The site on this DinB superfamily protein from Chloroflexota posed a problem of mixed chemistry. Its helices and an adjoining loop presented aliphatic and aromatic side chains among serines, glutamines and charges of both signs, so a binder had to cover greasy surface while accommodating polar groups.

The target sequence: MSERKAAIRRHLDQTRAEVLAIASQLREDDWEKPVQGEGGKWTARQVLAHLAAAEIGQMSRIQRVLAGERYMPEGFNLDVWNERQIQKRENQRVEDILKDLEASRQALLQLLDSLSEEQLDIEGQHAIGAMMTVEQMFYHLGNHERDHAAELRRALE

The starting design, a 74-residue minibinder with three helices: GGQFSLESMEKFEDIFADSADKAEGDPAKFFKLQADAFHAFYKDFAANATPEQKDEVEFMKMLDGYFKALAASQ

Predicted complex (target, then binder):
């Protein structure tokens, strides 16, 4: 494993550990409580569902960038996408969201392992609008996860 | 190059989510399921594509090949 890929792996392992640590502390009733953060109106369960959706969305975006799709599709709106993904998961149990997160993380780490050094430098537009390399998209995935883990931790401490 | 429409992007994301669920944490199984499901999607899309969708079909063809190669390498 290259040093660049090893560093990304360590980052992602750490941010995932932060999510799982706070999730293990929440009781069943805690998941339906409002969480103060960028989502504004989300419950803790909806924040977790958003993380699951975002990991799928970001990994699928990385794969499209690797295949040559430089820009997001015309008309893409991140806020609209986020709301739709939460609505799709409105009846998903926390345990099932956690299983989705584990499955997607295993696929994400295997994708990372498959990449050449040159592929890490490929650029594309991230869903937030900024141009990023694939390497930066992996780091952003972990940073986003970390931010929401911090939101959950602060709201329940 | 080419790109997905919004509708195709969302369909691809649904394929990802379904493949991840069915793979039950096995990455080799995930990539095989993703490749198989995307191939079926690509064939159906290409069979029904309008002339205006020509560039999207070519992008999907390239992505179909990419997923097959990725799955074979696992």
């Amino acid at each position: 494993m290259s040093e660049r890929k090893a560093a990304i792996r360590r980052h992602l392992d750490q941010t995932r550990a932060e999510v799982l640590a706070i999730a293990s502390q929440l009781r069943e009733d805690d998941w339906e409580k409002p969480v103060q953060g960028e989502g504004g109106k989300w419950t803790a369960r909806q924040v977790l569902a958003h993380l699951a959706a975002a990991e799928i969305g970001q990994m699928s975006r990385i794969q499209r960038v690797l295949a040559g799709e430089r820009y997001m599709p015309e008309g893409f709106n991140l806020d609209v996408w986020n709301e739709r993904q939460i609505q799709k998961r409105e009846n998903q149990r926390v345990e099932d969201i956690l299983k989705d997160l584990e499955a997607s993380r295993q696929a994400l780490l295997q994708l990372l392992d498959s990449l050449s050094e040159e592929q890490l430098d490929i650029e594309g537009q991230h869903a937030i609008g900024a141009m990023m390399t694939v390497e930066q998209m992996f780091y952003h995935l972990g940073n986003h996860e970390r931010d929401h883990a911090a939101e959950l931790r602060r709201a329940l401490e | 190059g080419g790109q997905f429409s919004l509708e195709s992007m969302e369909k691809f994301e649904d394929i990802f989510a379904d493949s991840a669920d069915k793979a039950e944490g096995d990455p080799a199984k995930f990539f095989k399921l993703q490749a198989d499901a995307f191939h079926a999607f690509y064939k159906d899309f290409a069979a029904n594509a309008t002339p205006e969708q020509k560039d999207e079909v070519e992008f999907m063809k390239m992505l179909d090949g990419y997923f097959k190669a990725l799955a074979a390498s696992q």

Every structure and binding outcome described here was computed, and none was measured. Each round made one swap in the binder, always on the best design so far.

## Round 1: position 21

Relative to the starting design, D to R at position 21 was predicted to favor complex formation. The aspartate, on the binder's first helix, had sat near the target's D100, acid against acid. Arginine formed a salt bridge with it instead, probably turning repulsion into attraction. The swap was kept.

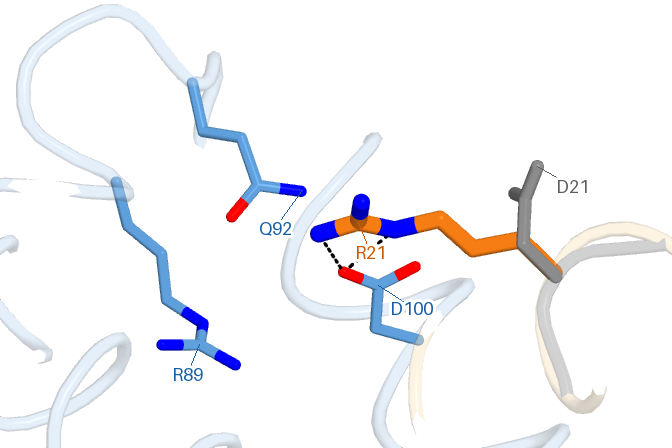
D to R at position 21, with the old side chain gray, the new one orange, and target R89, Q92 and D100 blue. In every panel, a dashed line is a polar contact in that particular model; the discussion ignores those that don't recur across predictions.

## Round 2: position 20

With A to L at position 20, modelled binding was stronger than that of the best design so far. Alanine had touched the target's A103, while leucine also reached I56 and S104. The longer hydrophobic side chain likely filled space left open beside the first helix, and it was carried forward with R21.

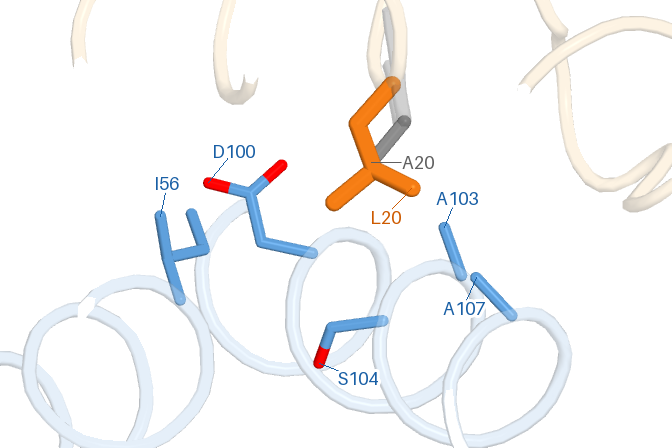
A to L at position 20, among target I56, A103 and S104.

## Round 3: position 55

D to G at position 55 made no real difference to predicted binding. Neither residue at this third-helix position kept up any contact with the target, and the aspartate stayed.

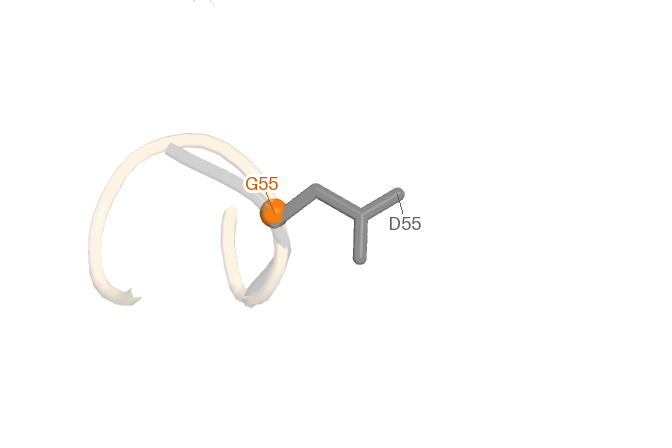
D to G at position 55, with no target residue near enough to draw.

## Round 4: position 13

Swapping E to L at position 13 gave a design expected to bind much like the best so far. The glutamate, on the first helix, had both lain against the target's W81 and hydrogen-bonded to it. Leucine preserved only the packing, so the hydrogen bond seemed replaceable. The swap was not kept.

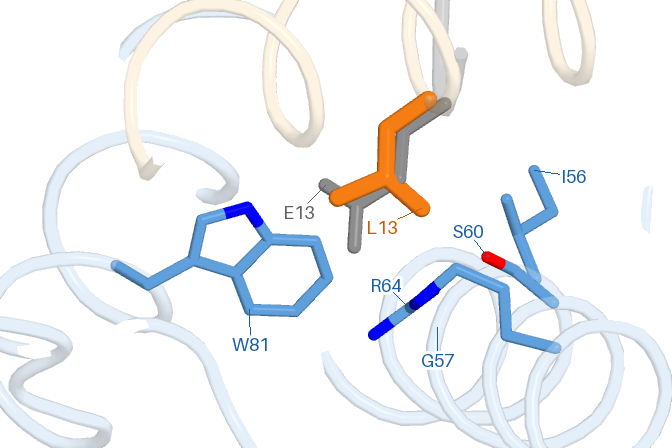
E to L at position 13, with target I56, S60 and W81.

## Round 5: position 16

For F to I at position 16, estimated affinity was higher than that of the best design so far. Both side chains met the target's I56, M59 and S60, so the partners alone did not explain the gain. The smaller residue may have let the first helix settle better: binder L6 now reached target P73 and G75, and binder F30 replaced F31 against target M59. I16 joined L20 and R21.

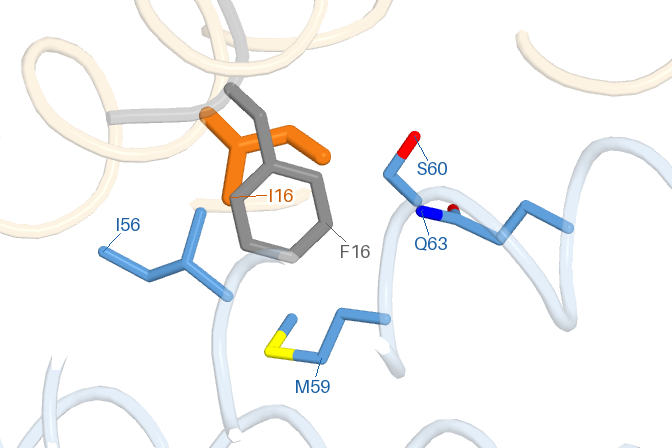
F to I at position 16, beside target I56, M59 and S60.

## Round 6: position 13

Tried again with I16 in place, E to L at position 13 left computed affinity essentially unchanged. Leucine now touched the target's I56 and S60 as well as W81. The hydrogen bond to W81 passed to binder E10, which gave up its salt bridge to target R84. These gains and losses may have cancelled, and E13 stayed.

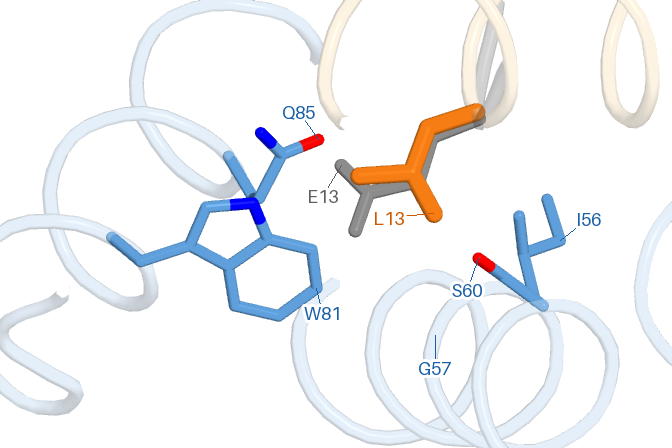
E to L at position 13, with target I56, S60, W81 and Q85.

## Round 7: position 25

In the model, G to N at position 25 seemed to leave complex formation unaffected. Glycine, in the loop after the first helix, had only grazed the target's Q106, whereas asparagine rested against it. That added contact apparently counted for little, and the swap was dropped.

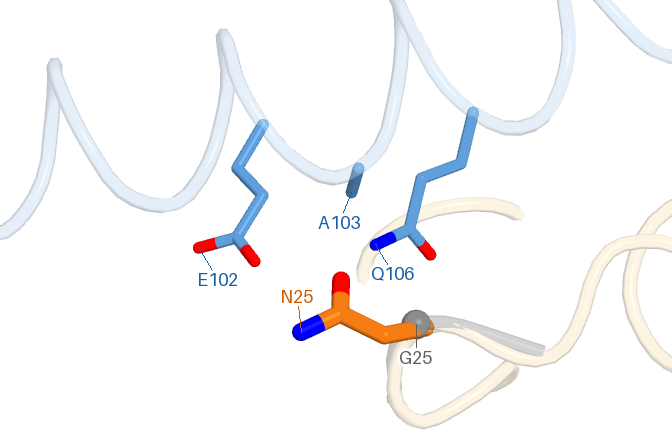
G to N at position 25, near target E102, A103 and Q106.

## Round 8: position 13

With E to W at position 13, predicted binding was weaker than that of the best design so far. Tryptophan spread across the target's A53, I56, W81 and Q85 but lacked glutamate's hydrogen bond to W81. Since leucine had lost that bond harmlessly, bulk was the likelier cause. The ring may have displaced the binder, whose F59 and L63 both came away from target R64. Glutamate was retained.

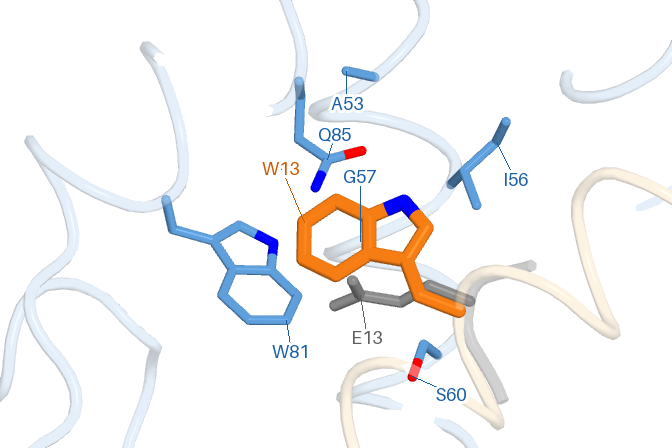
E to W at position 13, among target A53, I56, W81 and Q85.

## Round 9: position 12

F to Y at position 12 made the design bind no differently in the calculation. The first-helix ring still lay on the target's S60 and R64, and its new hydroxyl hydrogen-bonded to Q63. Such a bond may only repay the cost of taking both groups out of water. F12 stayed.

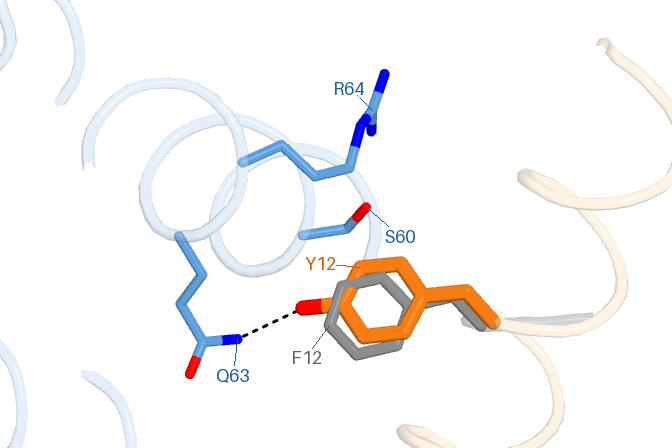
F to Y at position 12, with target S60, Q63 and R64.

## Round 10: position 67

Swapping F to Y at position 67 produced a weaker predicted binder. Either ring, on the third helix, leaned on the target's Q63, but the binder's neighboring Y66 lost its own contact with that glutamine. The hydroxyl may have been awkward to accommodate, although the contacts did not establish why. The swap was set aside.

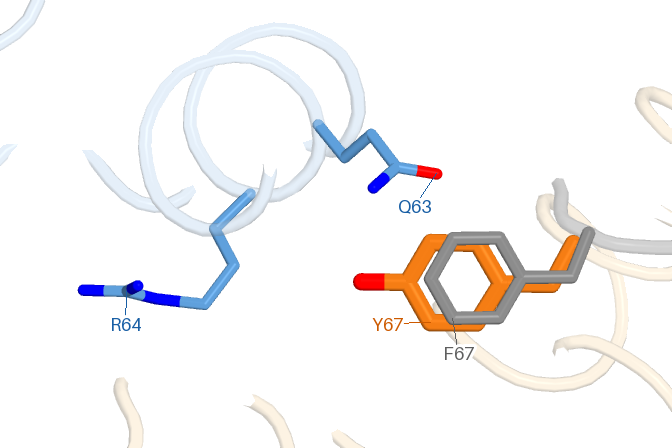
F to Y at position 67, beside target Q63 and R64.

## Round 11: position 14

For D to E at position 14, estimated affinity was close to that of the best design so far. The first-helix aspartate had formed a salt bridge with the target's K88, which the longer glutamate scarcely met. That particular bridge therefore seemed to contribute little. D14 remained.

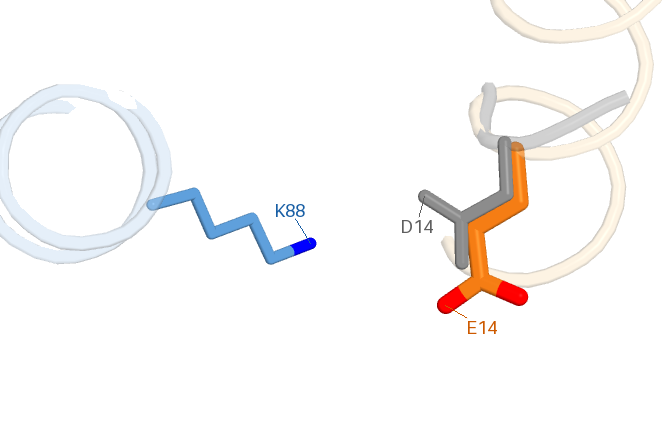
D to E at position 14, with target K88.

## Round 12: position 10

E to Y at position 10 held modelled affinity about level. Glutamate had paired with the target's R84 and K88, while tyrosine lay against W81 and R84. Aromatic packing plausibly made up for the lost salt bridges on this stretch of the first helix. The swap was not adopted.

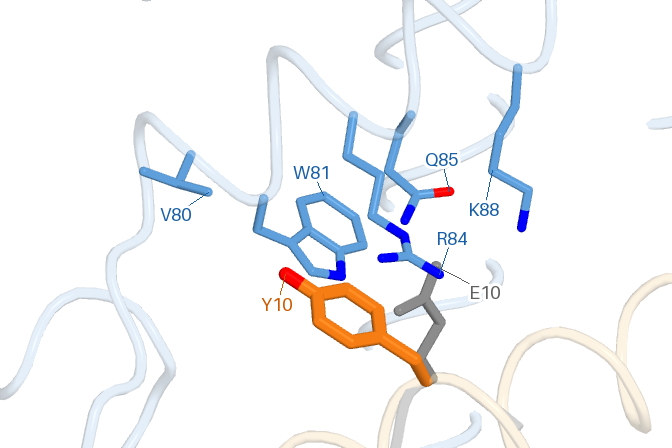
E to Y at position 10, near target W81, R84 and K88.

## Round 13: position 3

Relative to the best design so far, Q to K at position 3 appeared neutral for predicted complex formation. Glutamine, in the N-terminal loop, had hydrogen-bonded to the backbone of target Y71 and M72. Lysine lost those bonds but still touched target E69, and new bonds involving backbone, from K3 to E69 and from binder G2 to M72, may have compensated. Q3 stayed.

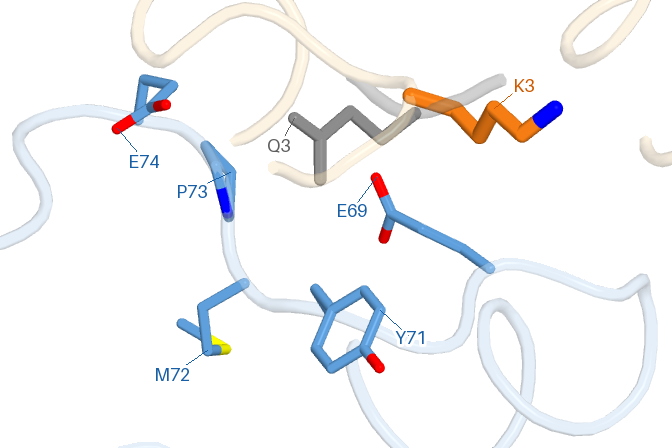
Q to K at position 3, alongside target E69, Y71 and M72.

## Round 14: position 59

With F to L at position 59, computed binding was on par with that of the best design so far. From the third helix, leucine still reached the target's A67 and E69, though no longer R64, and binder Q3 lost its bonds to the target backbone. The ring seemed dispensable, but without a gain the swap was dropped.

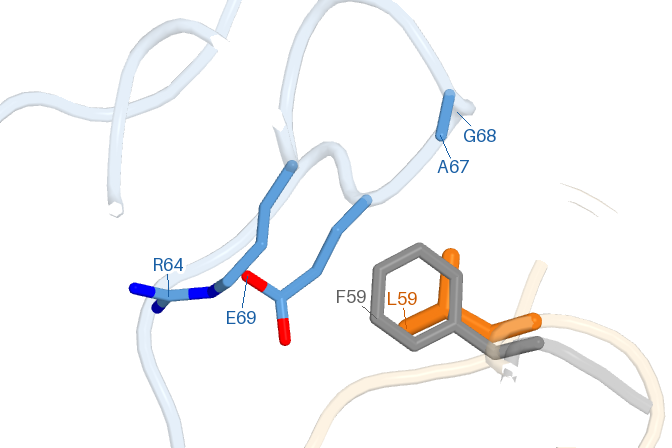
F to L at position 59, with target R64, A67 and E69.

## Round 15: position 4

F to K at position 4 was predicted to make the design bind worse. Phenylalanine had lain against the target's R64 and made a backbone hydrogen bond with E69. Lysine held no lasting contact, and binder Q3 also let go of target E69, Y71 and M72. The ring probably anchored the N-terminal loop, a job ill suited to a positive charge beside an arginine. F4 was retained.

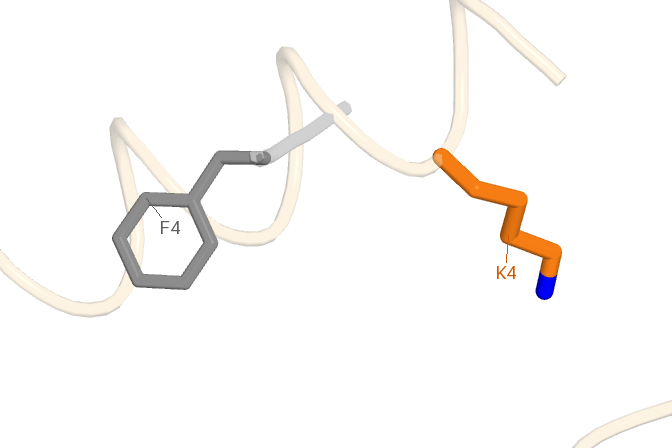
F to K at position 4, with the old binder laid onto the new pose and no target residue near enough to draw.

## Round 16: position 16

Swapping I to M at position 16 left the design with much the same expected binding. Methionine covered the same target residues, I56, M59 and S60, consistent with this patch preferring an aliphatic side chain to a ring. Binder R21 lost its bridge to target D100 without evident cost, hinting that removing the aspartate had mattered more than forming the pair. I16 stayed.

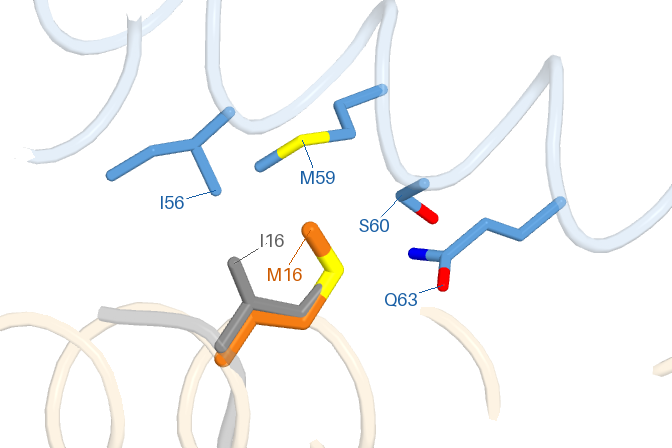
I to M at position 16, beside target I56, M59 and S60.

## Round 17: position 6

For L to V at position 6, affinity was estimated to be near that of the best design so far. Leucine, early in the first helix, had spanned P73, G75 and F76 in the target's loop, and the shorter valine reached only F76. New backbone hydrogen bonds involving binder G2 and Q3 may have offset the loss. Leucine remained.

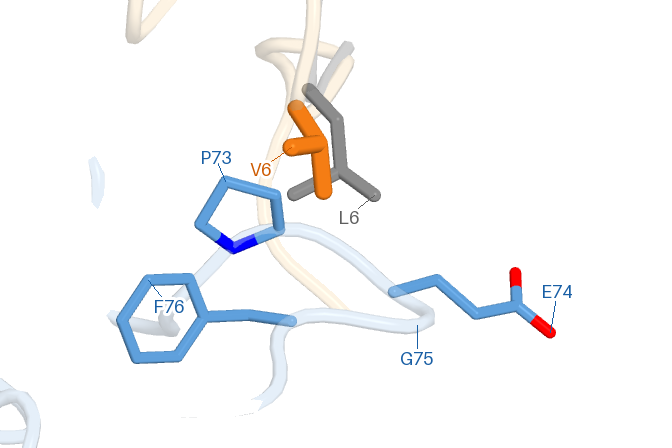
L to V at position 6, with target P73, G75 and F76.

## Round 18: position 63

L to P at position 63 kept predicted affinity roughly unchanged. Leucine had rested on the target's R64 and A67, while proline only brushed A67, and binder F59 lost both partners too. Proline also tends to disrupt a helix, so the tolerance was hard to explain, though binder Q3, F4 and F12 picked up packing elsewhere. The swap was not kept.

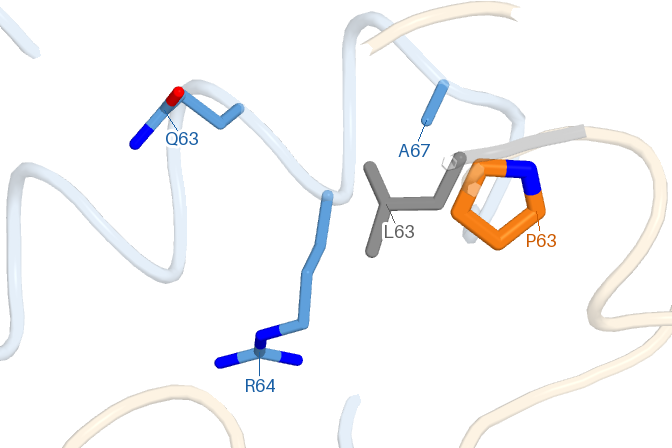
L to P at position 63, near target Q63, R64 and A67.

## Round 19: position 69

A to E at position 69 made no appreciable difference to modelled binding. Neither side chain engaged the target from this spot on the third helix, so the added charge had no steady partner there. Alanine stayed.

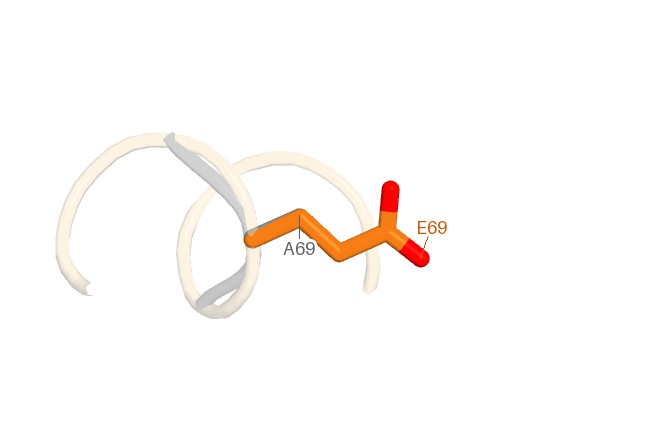
A to E at position 69, with no target residue close enough to show.

## What the predictions favor

The best design overall was the variant from round 5, which combined D to R at position 21, A to L at position 20 and F to I at position 16. It ranked far above the start in predicted binding, and its interface was modelled with confidence.

Its sequence: GGQFSLESMEKFEDIIADSLRKAEGDPAKFFKLQADAFHAFYKDFAANATPEQKDEVEFMKMLDGYFKALAASQ

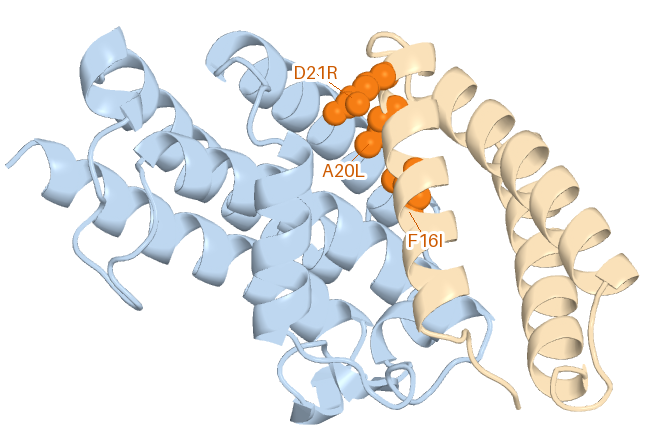
The whole final complex, with the target pale blue, the binder pale orange and the side chains that differ from the start as orange spheres.

The predictions favored a binder whose first helix matched the target's surface around I56, M59 and S104 in size and chemistry. That meant an aliphatic residue at position 16, either isoleucine or methionine, leucine rather than alanine at 20, and arginine rather than an acid at 21, facing target D100. They also favored keeping phenylalanine at binder position 4, against target R64, and at 67, against target Q63. Binder M9, P27, F30, F31, Q34, Y66 and Q74 lined the interface too, but were never varied.

Binder positions 3, 6, 10, 12, 14 and 59 were more forgiving of the swaps tried, and an extra contact or hydrogen bond did not by itself improve predicted binding. Position 13 accepted glutamate or leucine beside target W81. The choices the predictions argued against were tryptophan's bulk at 13, a tyrosine hydroxyl at 67, lysine in place of the ring at 4, and a negative charge at 21.